# Shaping a nanobody to the loops of a bacterial SH3 protein

How do you get hold of a protein surface built largely from loops? Our site mixes aromatic and aliphatic side chains with aspartates, serines and glycines. A binder gains by covering nonpolar surface, but it pays for every polar group that it takes away from water without supplying a new partner.

The target is an SH3 domain-containing protein from Streptomyces sp. BA2: MSPTASAVGPNPKCTGNPADFTDTTREAANLRTGPGTSYAKKGVLYKGHKFRVYCIKGLDSGYSWWWGKVLTGEHKGDKRWVYNGSFLT

We start from this nanobody: QVQLQESGGGLVQAGDSLRLSCAASGRNANAYAMGWFRQAPGKEREFVAASISNGIYADSVKGRFTISRNNAKNTVYLQMNSLKPEDTAVYYCVANLGWSRRAFSNPKGIDYWGQGTQVTVSS

This is the structural model for those sequences.
Amino acid sequence: MSPTASAVGPNPKCTGNPADFTDTTREAANLRTGPGTSYAKKGVLYKGHKFRVYCIKGLDSGYSWWWGKVLTGEHKGDKRWVYNGSFLT
Amino acid sequence: QVQLQESGGGLVQAGDSLRLSCAASGRNANAYAMGWFRQAPGKEREFVAASISNGIYADSVKGRFTISRNNAKNTVYLQMNSLKPEDTAVYYCVANLGWSRRAFSNPKGIDYWGQGTQVTVSS
Repeated sequence: MSPTASAVGPNPKCTGNPADFTDTTREAANLRTGPGTSYAKKGVLYKGHKFRVYCIKGLDSGYSWWWGKVLTGEHKGDKRWVYNGSFLT
Repeated sequence: QVQLQESGGGLVQAGDSLRLSCAASGRNANAYAMGWFRQAPGKEREFVAASISNGIYADSVKGRFTISRNNAKNTVYLQMNSLKPEDTAVYYCVANLGWSRRAFSNPKGIDYWGQGTQVTVSS
């Protein structure tokens, strides 16, 4: 029985918790409520907007979902999940 | 673009403990998961541990090795307890953009390798 397994990061779905960092979208990113395309989309973070990453959920593909805070644009202040492919070009 | 610098290797006796460190630096180093592979003489490189999901480990080291990460320093540590002669190897710090067990399963999928640090465990 291990009900006290520590959360990896500030979001319980994260599997990685690097030091916080900021990155800028290089392609439009969907802002989602969870780490996957099955989770509700709450908006779009268009190219050139900043996102502060608090923790990460890794995928077997070698990509990941980033959980963090939108720093610029229409959705500034929202805490959302984004697919990291939109930051990799 | 990410540089990895290992330290802490050496010669110890069976049953001893040793702590390895690996500091990551470079642009966007924070985006990478870190872990350890090792290569014993005459063998292929094998996965040891990765600092994801509070630590994942190869079966051969579970219960004896513990991985941890200091986020402020982008440094990962491998605490190696109850060392055995079969743990003798060059230990490589590795970094990978993927944050999953599968991302660390294949040496060819590893984005960055350190230079390695020798650990020798005498009987």

Every structure and binding outcome here is a computational estimate, and none has been measured. Nanobody positions are numbered straight along the chain, with no antibody numbering scheme. Each candidate is made from, and compared with, the best design so far, which we call the reference. At first that is the starting nanobody, which cannot be placed on the target with confidence.

## The three binding loops

Candidate 1 changes S to Y at position 53, in CDR2, and L to K at position 97, in CDR3. It ranks worse. Neither design has a reliable placement, so contacts cannot tell us why.

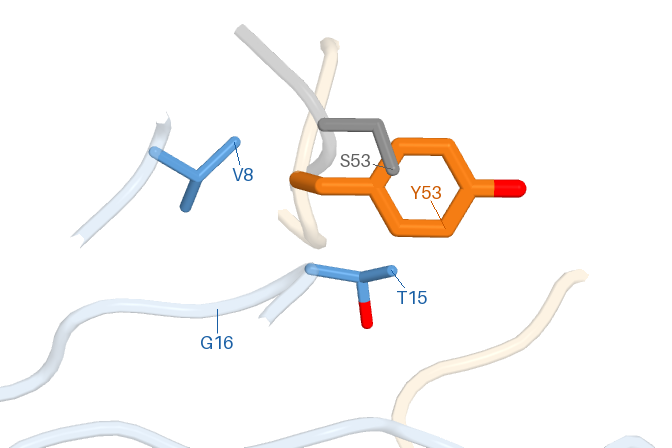
S to Y at position 53 near target V8, T15 and G16, with the old side chain gray, the new one orange and target residues blue. Only one of the repeated predictions is pictured each time, with dashes for its possible hydrogen bonds; the discussion ignores those that don't recur across predictions.

Candidate 2 takes N to S at position 30, in CDR1, and S to N at position 53. The pair is predicted to be neutral. Both mutations exchange small polar side chains, and the binding mode stays unresolved.

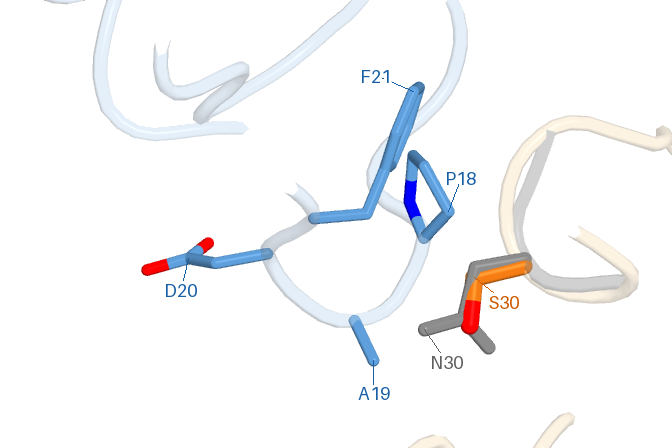
N to S at position 30, beside target P18, A19, D20 and F21.

With N to W at position 54 and S to Y at position 100, candidate 3 is expected to be a weaker binder. The aromatic rings offer more surface to bury, yet no dependable complex emerges.

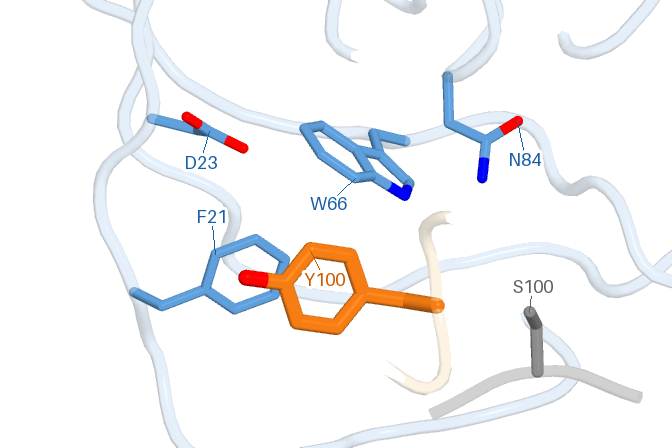
S to Y at position 100 near target F21, D23, W66 and N84, with the old binder laid onto the new pose.

Candidate 4 makes two CDR3 mutations, G to L at position 98 and R to Y at position 102, and ranks worse. The loop gives up flexibility and a positive charge, but we have no trustworthy contacts to interpret.

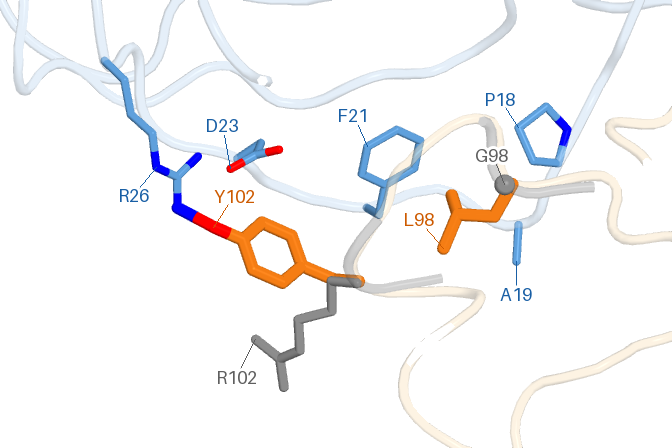
G to L at position 98 and R to Y at position 102 near target P18, F21 and D23, with the old binder laid onto the new pose.

Next come N to L at position 30 and R to L at position 102. Candidate 5 ranks about level with the reference. We do get contacts: binder L30 lies against target A19 and F21, a reasonable nonpolar match, and binder L102 meets target D60. They bring no predicted advantage, so we keep the starting design.

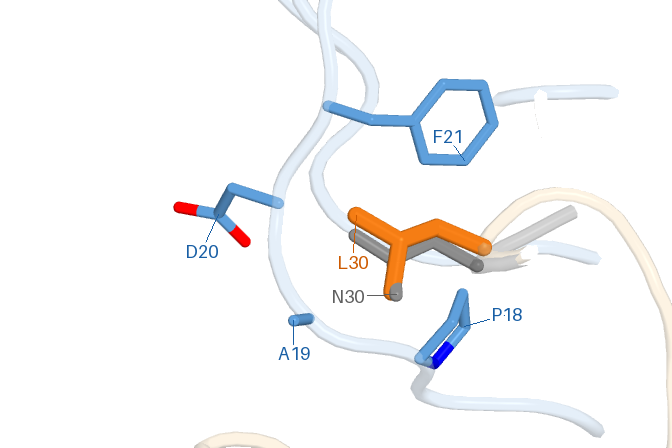
N to L at position 30, beside target P18, A19, D20 and F21.

Candidate 6 changes L to K at position 97 and R to K at position 102. It ranks better and becomes the reference. Where placement was uncertain, binder K97 now rests on target T89 and hydrogen-bonds to its backbone, while binder K102 lies against target D60. Lysine plausibly suits both spots, with a hydrocarbon stem for packing and a positive tip for oxygen-rich surroundings. We cannot credit either mutation alone, and remember that K97 was also in candidate 1.

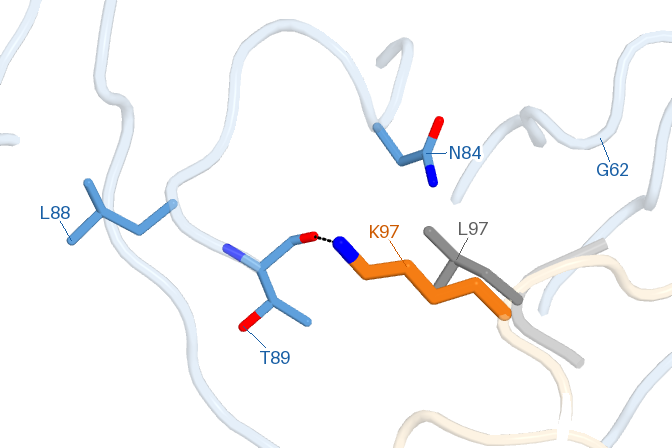
L to K at position 97, among target G62, N84, L88 and T89.

## CDR2, CDR3 and the target loop around D60

Candidate 7 brings N to L at position 54 and W to M at position 99, and is expected to be a much weaker binder. In the reference, binder N54 only grazes target S6 and V8, whereas W99 covers target G16, P18 and I56. The new design has no reliable placement. Methionine may be a poor substitute for that broad ring, though its effect is not isolated.

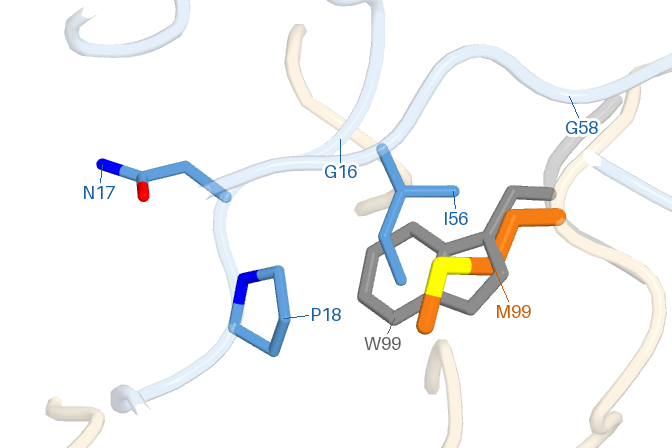
W to M at position 99 near target G16, P18 and I56, with the variant laid onto the earlier pose.

What about N to D at position 54 with K to R at position 97? Candidate 8 ranks far worse. The reference's hydrogen bond and packing at target T89 give way to an uncertain pose. An added negative charge might suit this aspartate-bearing site poorly, but either mutation could be responsible.

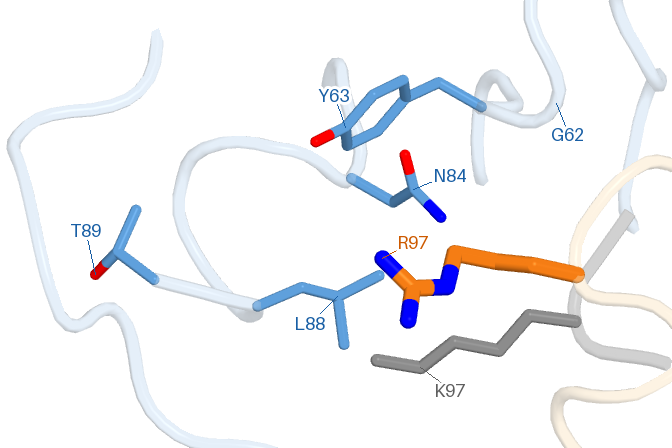
K to R at position 97, among target G62, Y63, N84 and T89.

Candidate 9 pairs I to F at position 52 with S to I at position 100, a combination predicted to be strongly deleterious. Binder I52 had only brushed target T15, while S100 hydrogen-bonded to the backbone of target L59. Now the complex is unresolved. Branched isoleucine has no hydroxyl and may crowd that close approach.

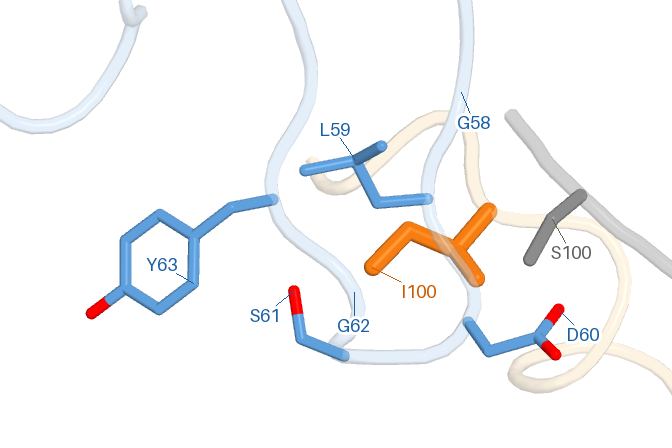
S to I at position 100 beside target G58 through Y63, with the variant laid onto the earlier pose.

Candidate 10 pairs S to G at position 100 with G to N at position 109. It is expected to be a stronger binder, and we carry both forward. Binder G100 keeps a hydrogen bond to target L59, backbone to backbone, so the serine hydroxyl is dispensable. Position 109, previously without a steady partner, lightly touches target D60, S61 and G62, and binder A103 gains packing against D60. Together, the mutations may let the two loops settle closer.

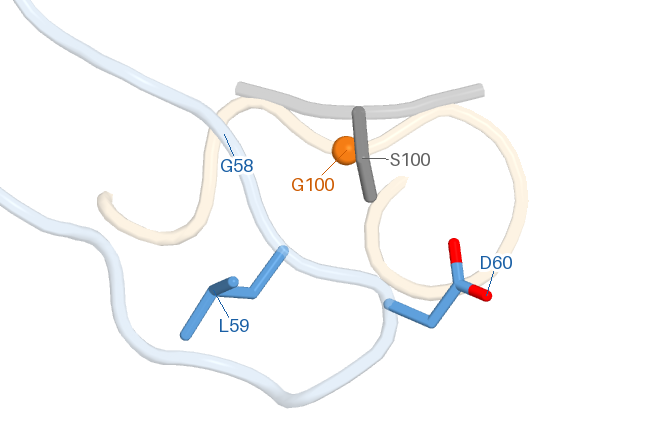
S to G at position 100, beside target G58, L59 and D60.

In candidate 11 we have N to G at position 96 and K to R at position 97. These are predicted to be beneficial, and the reference takes both. Position 96 has no steady target contact before or after. Binder R97 keeps lysine's packing on target Y63 and T89 and the bond from its own backbone to target S64. It loses the bond to target N84 and gains one to the T89 backbone, while binder W99 lets go of target G16.

Notice that the same arginine appeared in candidate 8. Its surroundings seem to matter, and glycine next door may help the loop accommodate it.

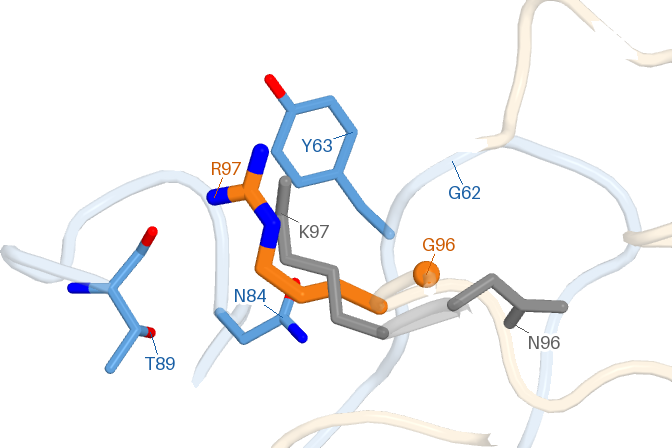
K to R at position 97 and N to G at position 96, with target G62, Y63, N84 and T89.

## CDR1 and target F21

Candidate 12 changes N to Y at position 30 and G to I at position 100. It ranks far worse. Binder N30 had rested on target F21, and G100 had bonded to target L59, but the mutant cannot be confidently placed. Isoleucine at 100 has now accompanied two large setbacks, consistent with limited room there.

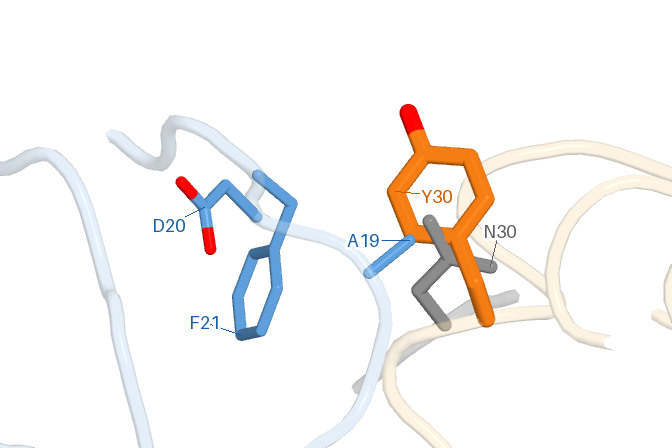
N to Y at position 30, beside target A19, D20 and F21.

Staying within CDR1, candidate 13 takes A to F at position 29 and N to I at position 30. We expect a much weaker binder. Binder A29 had no steady partner, and the contact from position 30 to target F21 becomes uncertain along with the whole pose. A nearby phenylalanine is evidently no guarantee that added hydrophobic bulk will help.

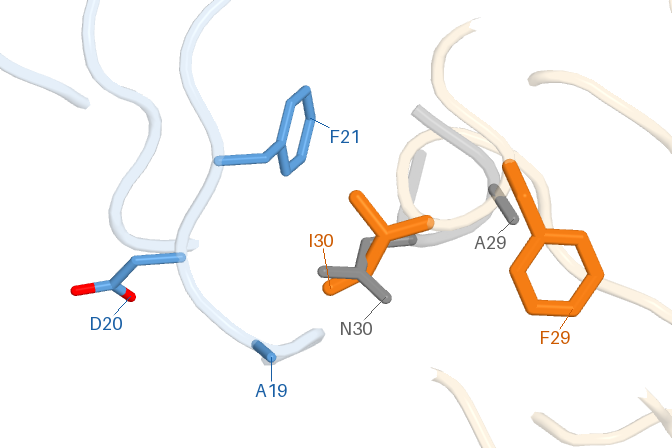
N to I at position 30 and A to F at position 29, with target A19, D20 and F21.

N to F at position 28 and G to K at position 100 give candidate 14, which ranks far worse. In the reference, binder N28 does two jobs, touching target F21 and T89 and hydrogen-bonding to the backbone of target T22. A phenylalanine side chain cannot make such a bond, and lysine may disturb the approach to target L59. Either could explain why no reliable pose remains.

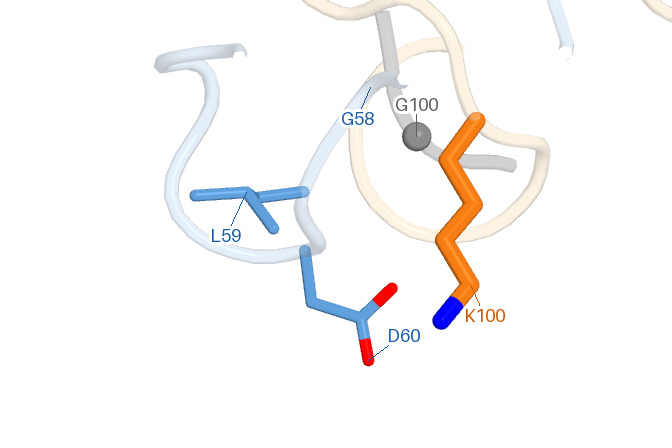
G to K at position 100, beside target G58, L59 and D60.

## Along CDR3 and across to CDR1

Candidate 15 changes K to Y at position 102 and A to Y at position 103. The predicted effect is strongly deleterious. Both original residues lie against target D60, and binder K102 also bonds to it through its own backbone. With the tyrosines, placement becomes doubtful. Two rings may be too bulky here, and a positive charge near the aspartate is gone.

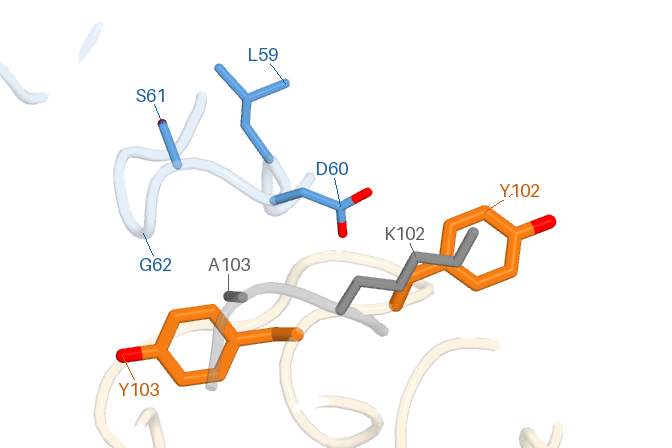
K to Y at position 102 and A to Y at position 103, beside target L59 through G62.

Candidate 16, with N to G at position 28 and R to P at position 97, is expected to bind much more weakly. Both original side chains touch target T89, and without them the pose is unresolved. Glycine also gives up the packing on target F21. Proline constrains the chain and lacks a backbone NH, which could disrupt the bond to target S64.

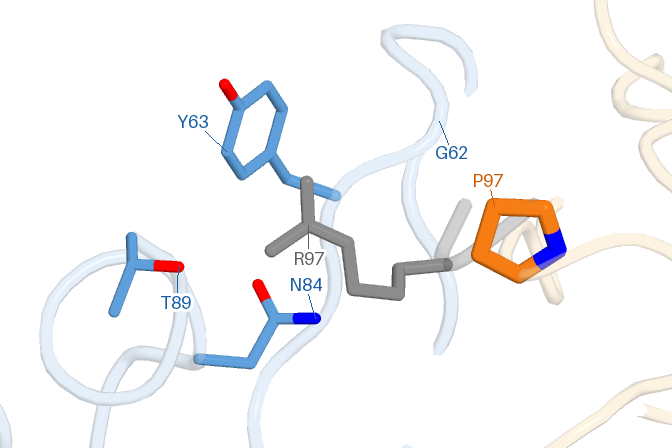
R to P at position 97, among target G62, Y63, N84 and T89.

For candidate 17, the mutations are G to S at position 100 and P to E at position 107. It ranks far worse. Binder S100 bonds to the target's L59 backbone, as glycine did, and adds a bond to target D60. Position 107 has no steady contact either way.

But the pose shifts. Binder S53 gains a backbone bond with target T15, and binder N71 engages target N17 and P18. Meanwhile, binder N28 loses its bond to target T22, and R97 loses target Y63 and S64. The new contacts apparently fail to repay those losses. Serine was tolerated in an earlier reference, so removing proline's restraint or adding a negative charge may contribute.

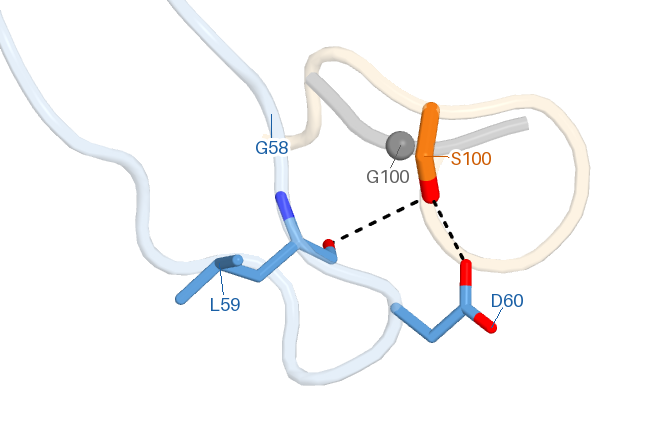
G to S at position 100, beside target G58, L59 and D60.

Candidate 18 takes W to F at position 99 and R to F at position 101, and these are predicted to be highly deleterious. Binder W99 had covered target P18 and I56, while the R101 backbone bonded to target D60. The mutant has no dependable placement. A smaller ring at 99 and a lost charge at 101 are both plausible causes.

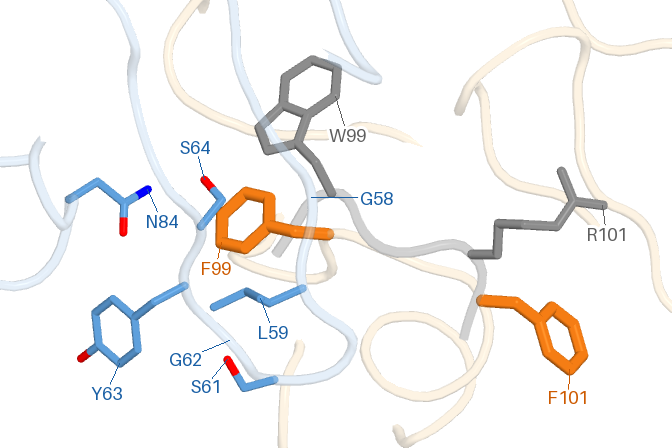
W to F at position 99 and R to F at position 101 near target L59, Y63 and N84, with the variant laid onto the earlier pose.

Candidate 19 combines N to L at position 30 with G to Y at position 100. It ranks far worse. The reference's contacts with target F21 and L59 give way to an uncertain complex. Leucine at 30 was part of a neutral pair in candidate 5, so suspicion leans toward the tyrosine, although the background differs.

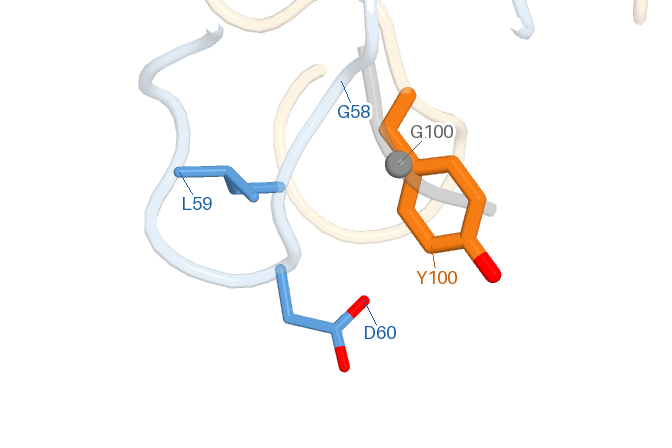
G to Y at position 100, beside target G58, L59 and D60.

## The whole interface

Our best design is candidate 11, which ranks far better than the start and has a confidently predicted interface. It carries N to G at position 96, L to R at position 97, S to G at position 100, R to K at position 102 and G to N at position 109, all in CDR3.

Here is its sequence: QVQLQESGGGLVQAGDSLRLSCAASGRNANAYAMGWFRQAPGKEREFVAASISNGIYADSVKGRFTISRNNAKNTVYLQMNSLKPEDTAVYYCVAGRGWGRKAFSNPKNIDYWGQGTQVTVSS

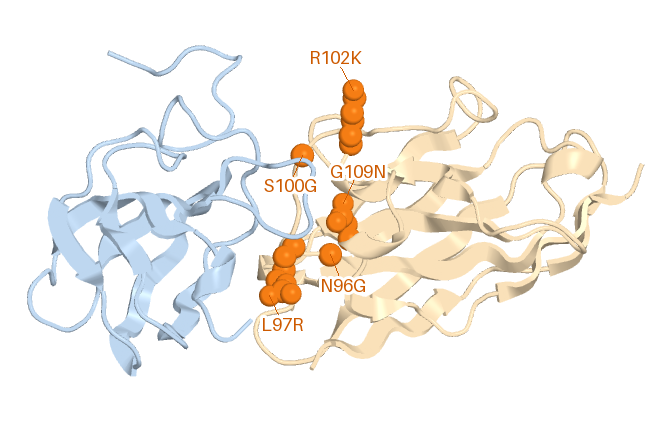
The final complex, with the target pale blue, the binder pale orange and the side chains that differ from the start as orange spheres.

So what does this target want? The predictions favor a CDR3 that brings its backbone close to the target's loop. Binder G98 and G100 pair with the backbones of target G62 and L59, and the binder's R101 and K102 backbones bond to target D60. Lysine at 102 and small alanine at 103 lie against that aspartate. In the final model, polar N109 bonds to the backbones of target D60 and G62.

Around that core, the predictions favor tryptophan at 99 over target P18 and I56, and a long, positive side chain at 97 against target Y63 and T89, best of all arginine with glycine at 96. In CDR1, they favor keeping the modestly sized N28, N30 and A31 around target F21, with N28 and Y32 bonding to the backbones of target T22 and T89, respectively.

Because the mutations come in pairs, the cautions are inferences. The predictions disfavor bulk at 100, paired aromatics at 102 and 103, proline at 97, replacing W99 or P107, and loading CDR1 with large hydrophobic groups. Above all, they favor leaving room for CDR3 to make its backbone hydrogen bonds.